Reading mutations in a minibinder against a Rieske protein

The starting design is a 65-residue helical minibinder that rests its second and third helices against the Rieske 2Fe-2S domain-containing protein of Xanthobacter autotrophicus. All structures and effects here are computed, and none is confirmed by experiment.

Target: MFTRVCKAETVPEGGMRLVIADSHLIVLAWPDNAEEMKAFQGVCPHSNTPLNEAEFDGTIITCPLHYWTWDLNSGDPVEPQECPLAQYPVKVEDGIVYIDTEGVTPLFAAP

Starting design: GSDKDKYEEILKEAEKMLKEKYGGSPDYEELKKNARKVIKNLAPYFKKENVGDWLDKIFKVLAEQ

In binder helix 2, V38 lies against target I20 and S23, N41 hydrogen-bonds to the S23 backbone, and Y45 meets target N48 and F108. In helix 3, W54 and K57 sit by the target loop around P50, while V61 and L62 cover strand residues around target I20, joined by the terminal Q65. Mutations are always in the binder, and each variant is compared with the parent sequence, the best design so far.

Is W54M+K57Q predicted to enhance affinity, reduce it, or be neutral? Neutral. In helix 3, methionine keeps only target P50 of tryptophan's four partners, and glutamine loses lysine's hydrogen bonds to target T49 and N52. New contacts from binder K47 and N50 may compensate. The parent sequence stays.

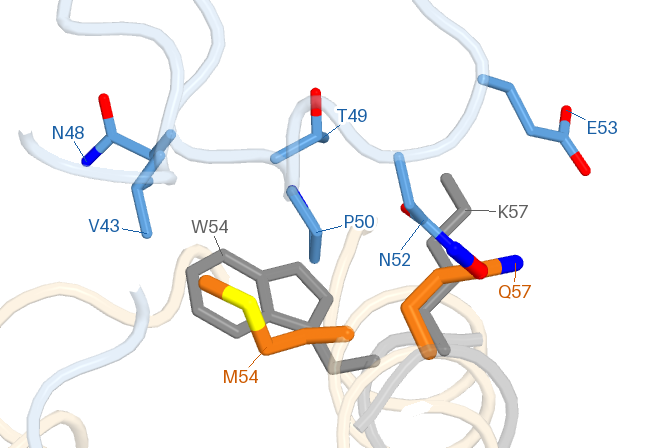
W54M+K57Q beside target V43, T49, P50 and N52, with old side chains gray, new ones orange and target residues blue. Throughout, dashed lines are the polar contacts of just the one model drawn; the text follows the consensus of the predictions, so the two can differ.

Is K37G+N41P a gain-of-affinity pair? No, predicted affinity is about unchanged. Position 37 only grazes target S23 either way, and proline gives up the hydrogen bond from N41 to the S23 backbone. That bond seems dispensable, though both new residues generally weaken helices. Neither is kept.

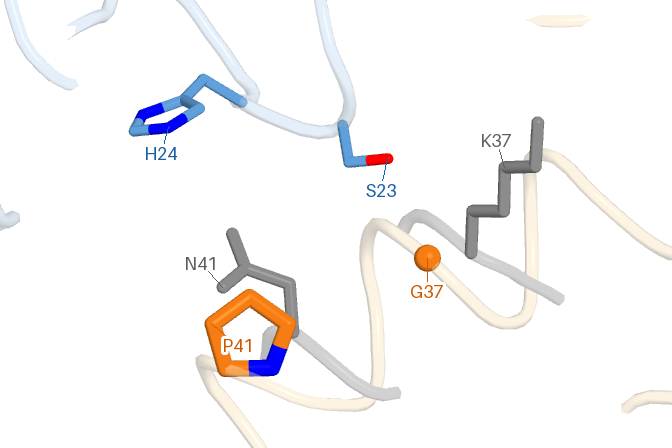
K37G+N41P beside target S23 and H24.

Does V38Q+Q65W hold the target more tightly? Seemingly not; its modelled grip stays similar. Q38 keeps valine's packing and adds hydrogen bonds to target S23, while W65 loses the terminal contacts with target V19 and I20. Gain and loss may cancel, and the parent sequence stands.

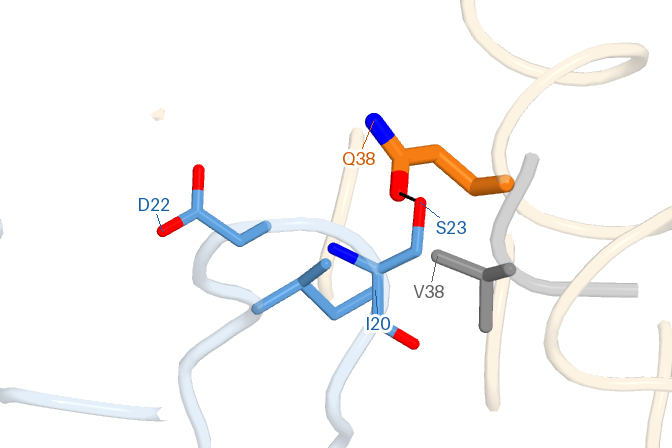
V38Q beside target I20, D22 and S23.

Will the target be bound less tightly after N41R+W54M? No, the prediction is tighter binding. The longer arginine keeps the bond to the target's S23 backbone and adds hydrogen bonds to S23 and H24. M54 retains target N48 and P50 but leaves V43 and T49. Neither mutation is tested alone, and both enter the parent sequence.

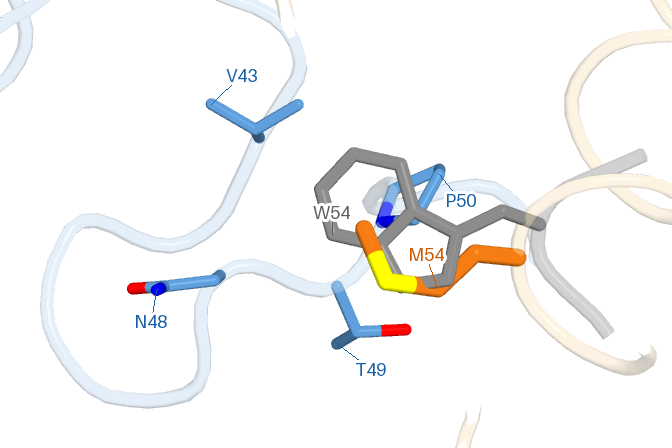
W54M beside target V43, N48, T49 and P50.

How does D5A+L62H classify: enhancing, reducing or neutral? It is predicted to reduce affinity. Position 5, in helix 1, has no lasting target contact before or after. H62 still meets target I20, but a polar ring probably suits that hydrophobic side chain less well than leucine does. The pair is dropped.

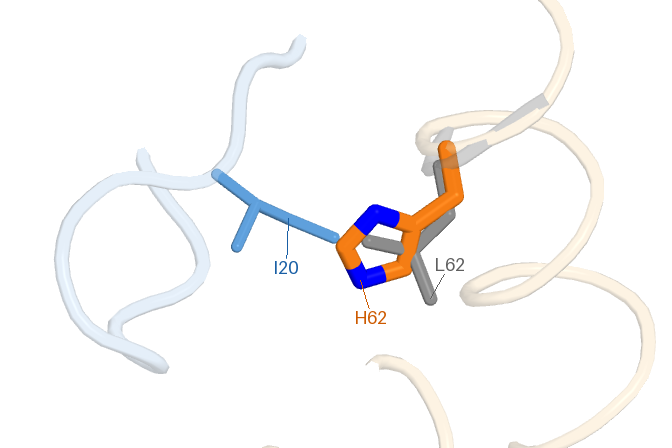
L62H beside target I20.

Does R41S+V61F+L62W+Q65I bring a gain in affinity? No, predicted affinity falls sharply, and no reliable bound arrangement emerges. Serine is likely too short for arginine's contacts with target H24, and two large aromatics may crowd the strand around target I20, where Q65 also had a hydrogen bond. The cause cannot be isolated, and all four are discarded.

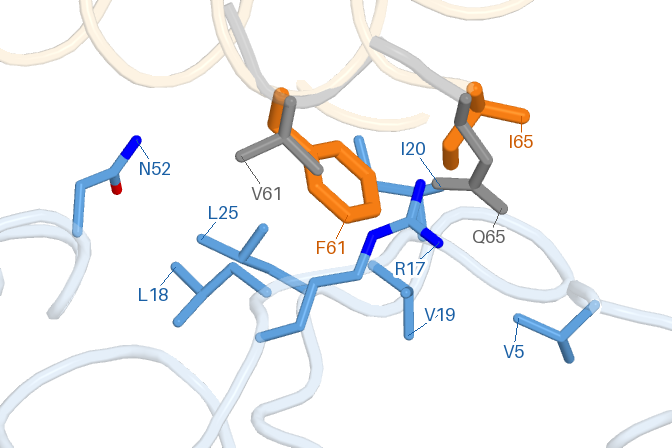
V61F+Q65I laid onto the parent's pose, near target L18, V19, I20 and L25.

Does the G24E+R41N variant hold on more tightly? Apparently not; its computed grip is much the same. Binder loop position 24 stays clear of the target. N41 keeps the backbone bond to target S23 but loses H24, which suggests that arginine's extra bonds do not by themselves explain the earlier gain. The parent sequence is retained.

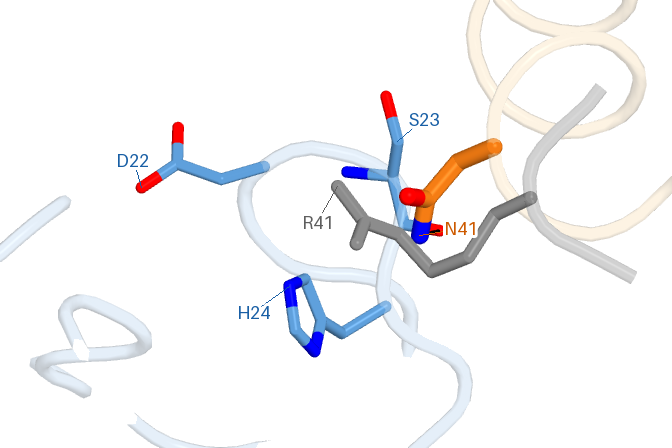
R41N beside target D22, S23 and H24.

Will binding be weaker after D3K+K6R+D53K+K57V? No, it is predicted to be far tighter. Positions 3 and 6 remain off the interface. In helix 3, where aspartate only brushed target T49, K53 lies against target P50 and forms a salt bridge with target E53. V57 sheds lysine's hydrogen bonds but keeps its packing on target P50 and N52. Better charge matching and a compact nonpolar contact may both help, and all four mutations carry forward.

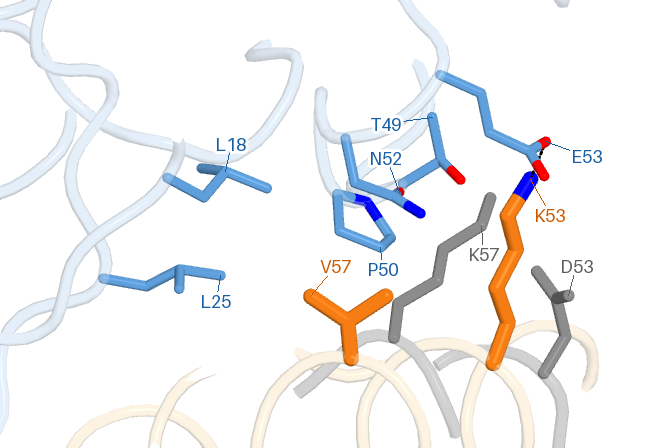
D53K+K57V near target T49, P50, N52 and E53.

Is V38Q+I58M enhancing, reducing or neutral? Strongly reducing, by prediction. Q38 trades valine's packing on target I20 and S23 for glancing contacts, while M58 presses closer to I20 than isoleucine did. V38Q was tolerated earlier, so the loss may reflect I58M or the changed parent. Neither is kept.

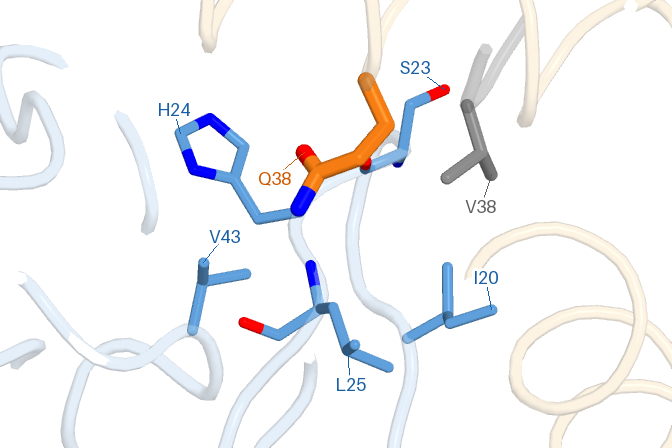
V38Q near target I20, S23, H24, L25 and V43.

Is L42Y+L62F a gain-of-affinity combination? No, it lowers predicted affinity. In helix 2, leucine only skims target L25, whereas Y42 bonds to its backbone and also reaches target V43, P106 and F108. F62 stays on target I20. However, binder K47 and N50 lose their hold on target S47 and N48, so the added bulk may shift the binder. The parent sequence stays.

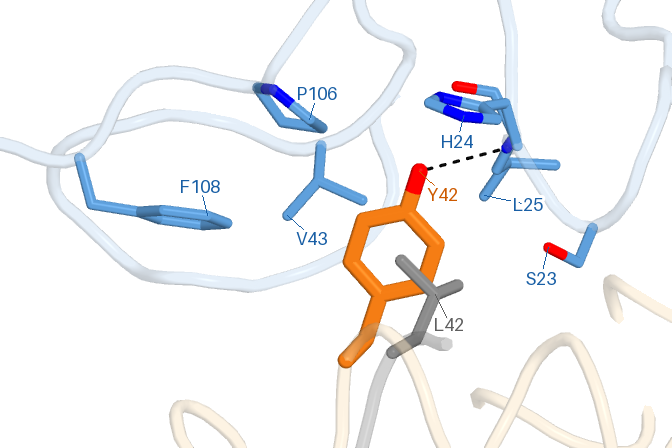
L42Y near target L25, V43, P106 and F108.

Does L42K+K53L+I58E+L62F grip the target more tightly? Seemingly not; its modelled grip loosens greatly, leaving no trustworthy placement. Leucine cannot make the salt bridge of K53, and charges replace nonpolar residues near target L25 and I20. Burying those charges could be costly, though the four effects cannot be separated. The variant is set aside.

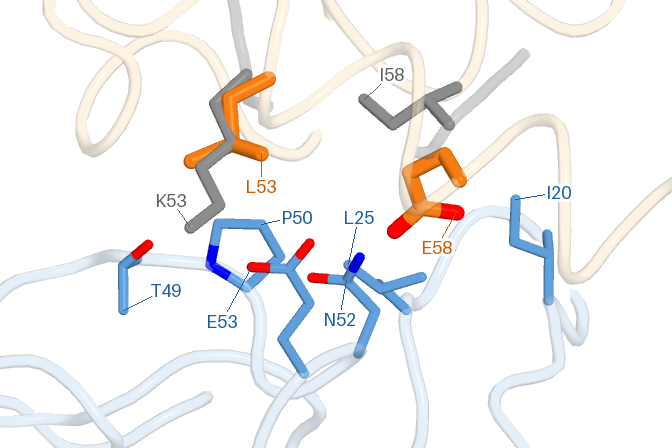
K53L+I58E laid onto the parent's pose, near target I20, L25, P50 and E53.

Will the target be held less tightly after K37Y+N50Y? Yes, much less tightly in the prediction. Position 37 still only brushes target S23. Early in helix 3, Y50 exchanges asparagine's hydrogen bond to the target's S47 backbone for packing on target T49 and L65. A small polar residue may fit this loop better, and N50 remains along with K37.

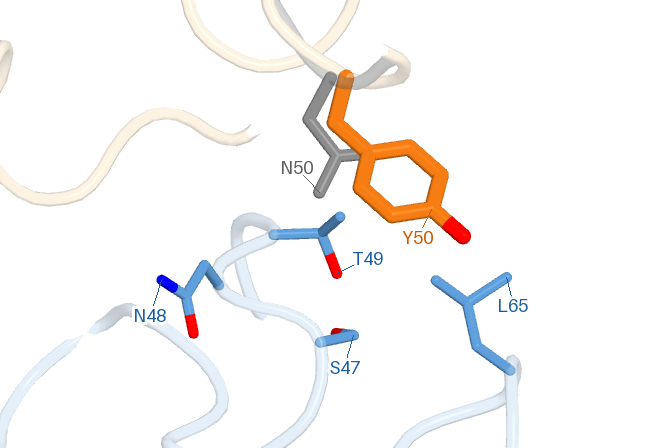
N50Y near target S47, N48, T49 and L65.

Which class fits R41Q+K47Q+V57I+V61M: enhancing, reducing or neutral? Reducing, with a large predicted loss and no dependable pose. The mutations remove two positive charges, including K47, which bonds to the target's H46 backbone. They also enlarge the valines facing target P50 and L18 to I20, where space may be limited. No single cause stands out, and none is adopted.

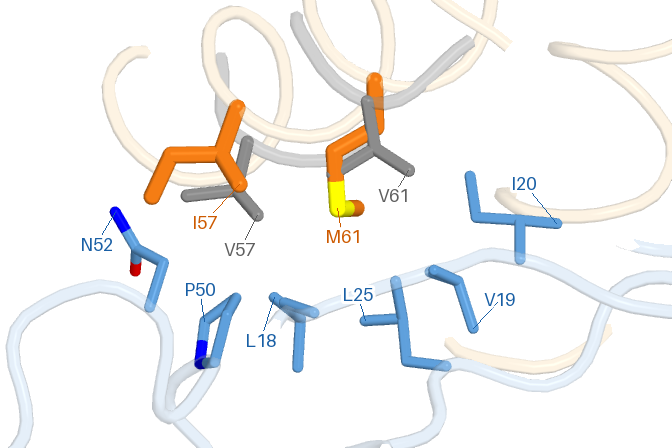
V57I+V61M near target L18, I20, P50 and N52.

Does M54F+I58F improve affinity? No, predicted affinity drops steeply. F54 leaves target P50 for L25 while keeping V43, and F58, replacing a light touch on target I20, lies against I20 and S23. Binder V38 loses those same two partners, and Y45 loses its bond to target N48. The paired rings appear to displace helix 2, and the parent sequence stands.

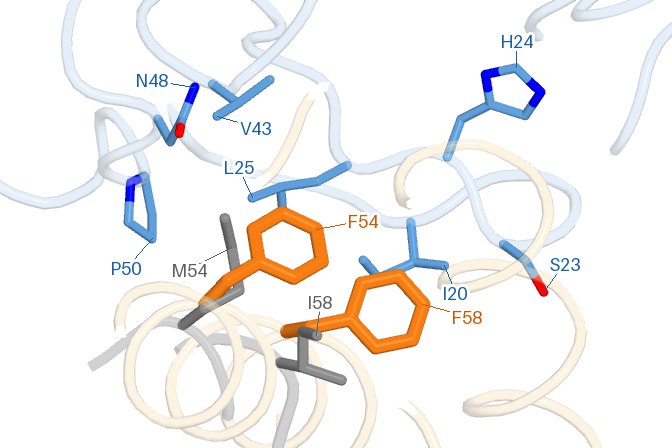
M54F+I58F near target I20, S23, L25, V43 and P50.

Does R41F+E64A hold on more tightly? Seemingly yes; its modelled grip strengthens. Phenylalanine replaces arginine's hydrogen bonds with packing against target S23, H24 and P106, surfaces that can suit a flat ring. A64 just grazes target R17, where glutamate made no lasting contact. The ring is the likelier contributor, though it is not isolated. Both join the parent sequence.

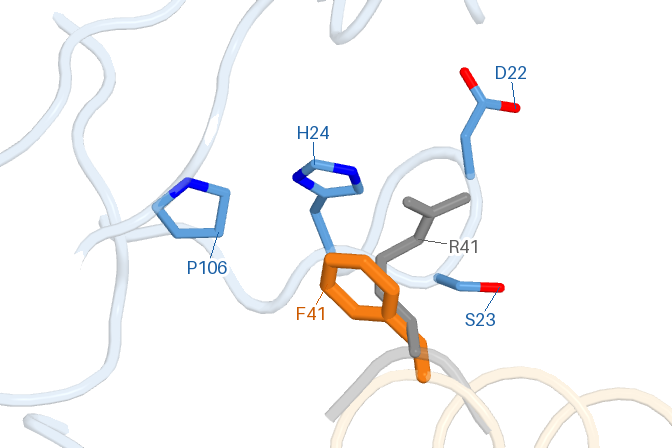
R41F near target S23, H24 and P106.

Will binding be less tight after F41R+I58A? Yes, it is predicted to weaken. Arginine bonds to target H24 and the D22 backbone but loses P106. A58, like isoleucine, only skims target I20, yet binder L42, K47 and V57 each lose a contact. This fits a preference for phenylalanine at 41, although shrinking 58 may also remove support. Neither is kept.

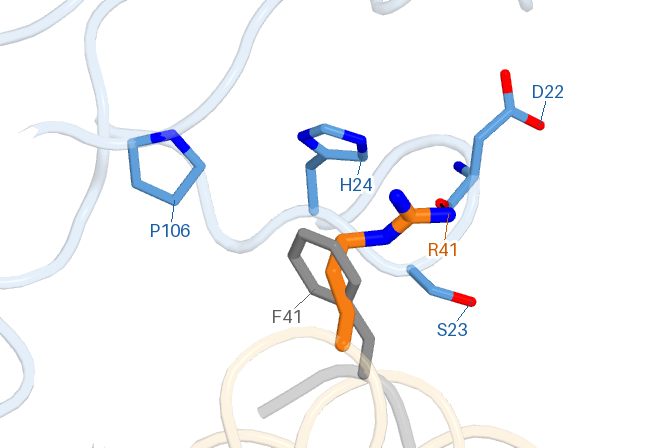
F41R near target D22, S23, H24 and P106.

Is Y45V+V61Y enhancing, reducing or neutral? It is predicted to reduce affinity greatly. V45 keeps tyrosine's contacts with target N48 and F108, though with a smaller side chain. Y61 loses target V19 and reaches N52, while binder V38, V57 and Q65 each lose a strand contact. Tyrosine may be too bulky there, and the pair is dropped.

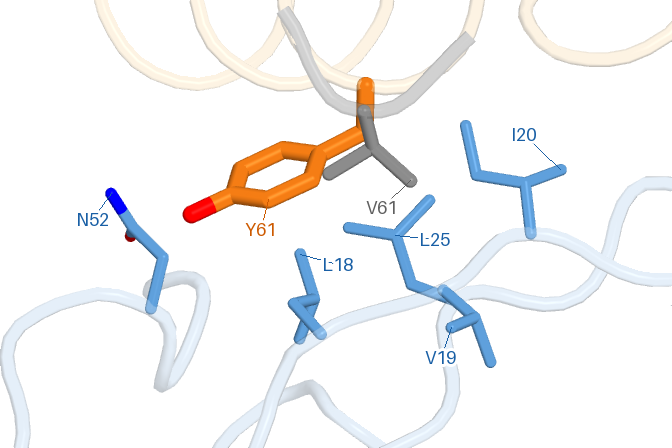
V61Y near target L18, V19, I20 and N52.

The best design overall carries D3K+K6R+N41F+D53K+W54M+K57V+E64A and is predicted to bind far better than the start, with a confidently modelled interface.

Final design: GSKKDRYEEILKEAEKMLKEKYGGSPDYEELKKNARKVIKFLAPYFKKENVGKMLDVIFKVLAAQ

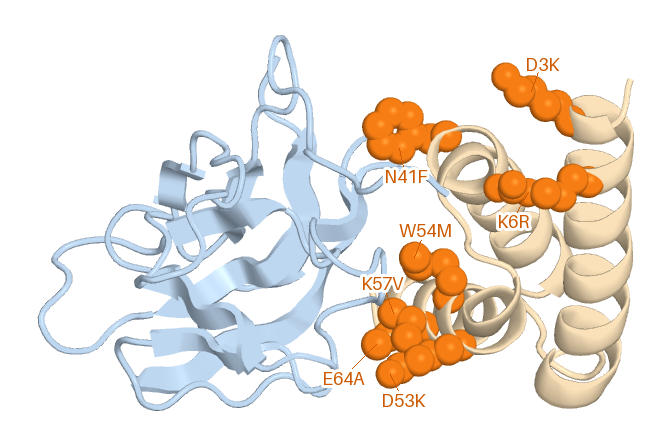
The final complex, with the target pale blue, the binder pale orange and side chains that differ from the start as orange spheres.

The predictions favor compact hydrophobic side chains over the target's strands: binder V38, V61 and L62 around target I20, with I58 close by. Beside target P50 they favor binder M54, V57 and K53, although the lysine's salt bridge is absent from the final model. An aromatic ring suits binder position 41, against target H24 and P106, while binder L42 and Y45 cover target F108. Polar contacts hold the edges, with binder K47 and N50 at target S47, the Y45 backbone at target N48, and Q65 bonding to the target backbone at V5 and I20.

The predictions disfavor larger residues at binder positions 50, 61 and 62, and charge at 42 or 58; every variant that replaces I58 also fares worse. Because mutations come in groups, these preferences are inferences. On this target, extra contacts appear to pay only when the rest of the binder stays seated.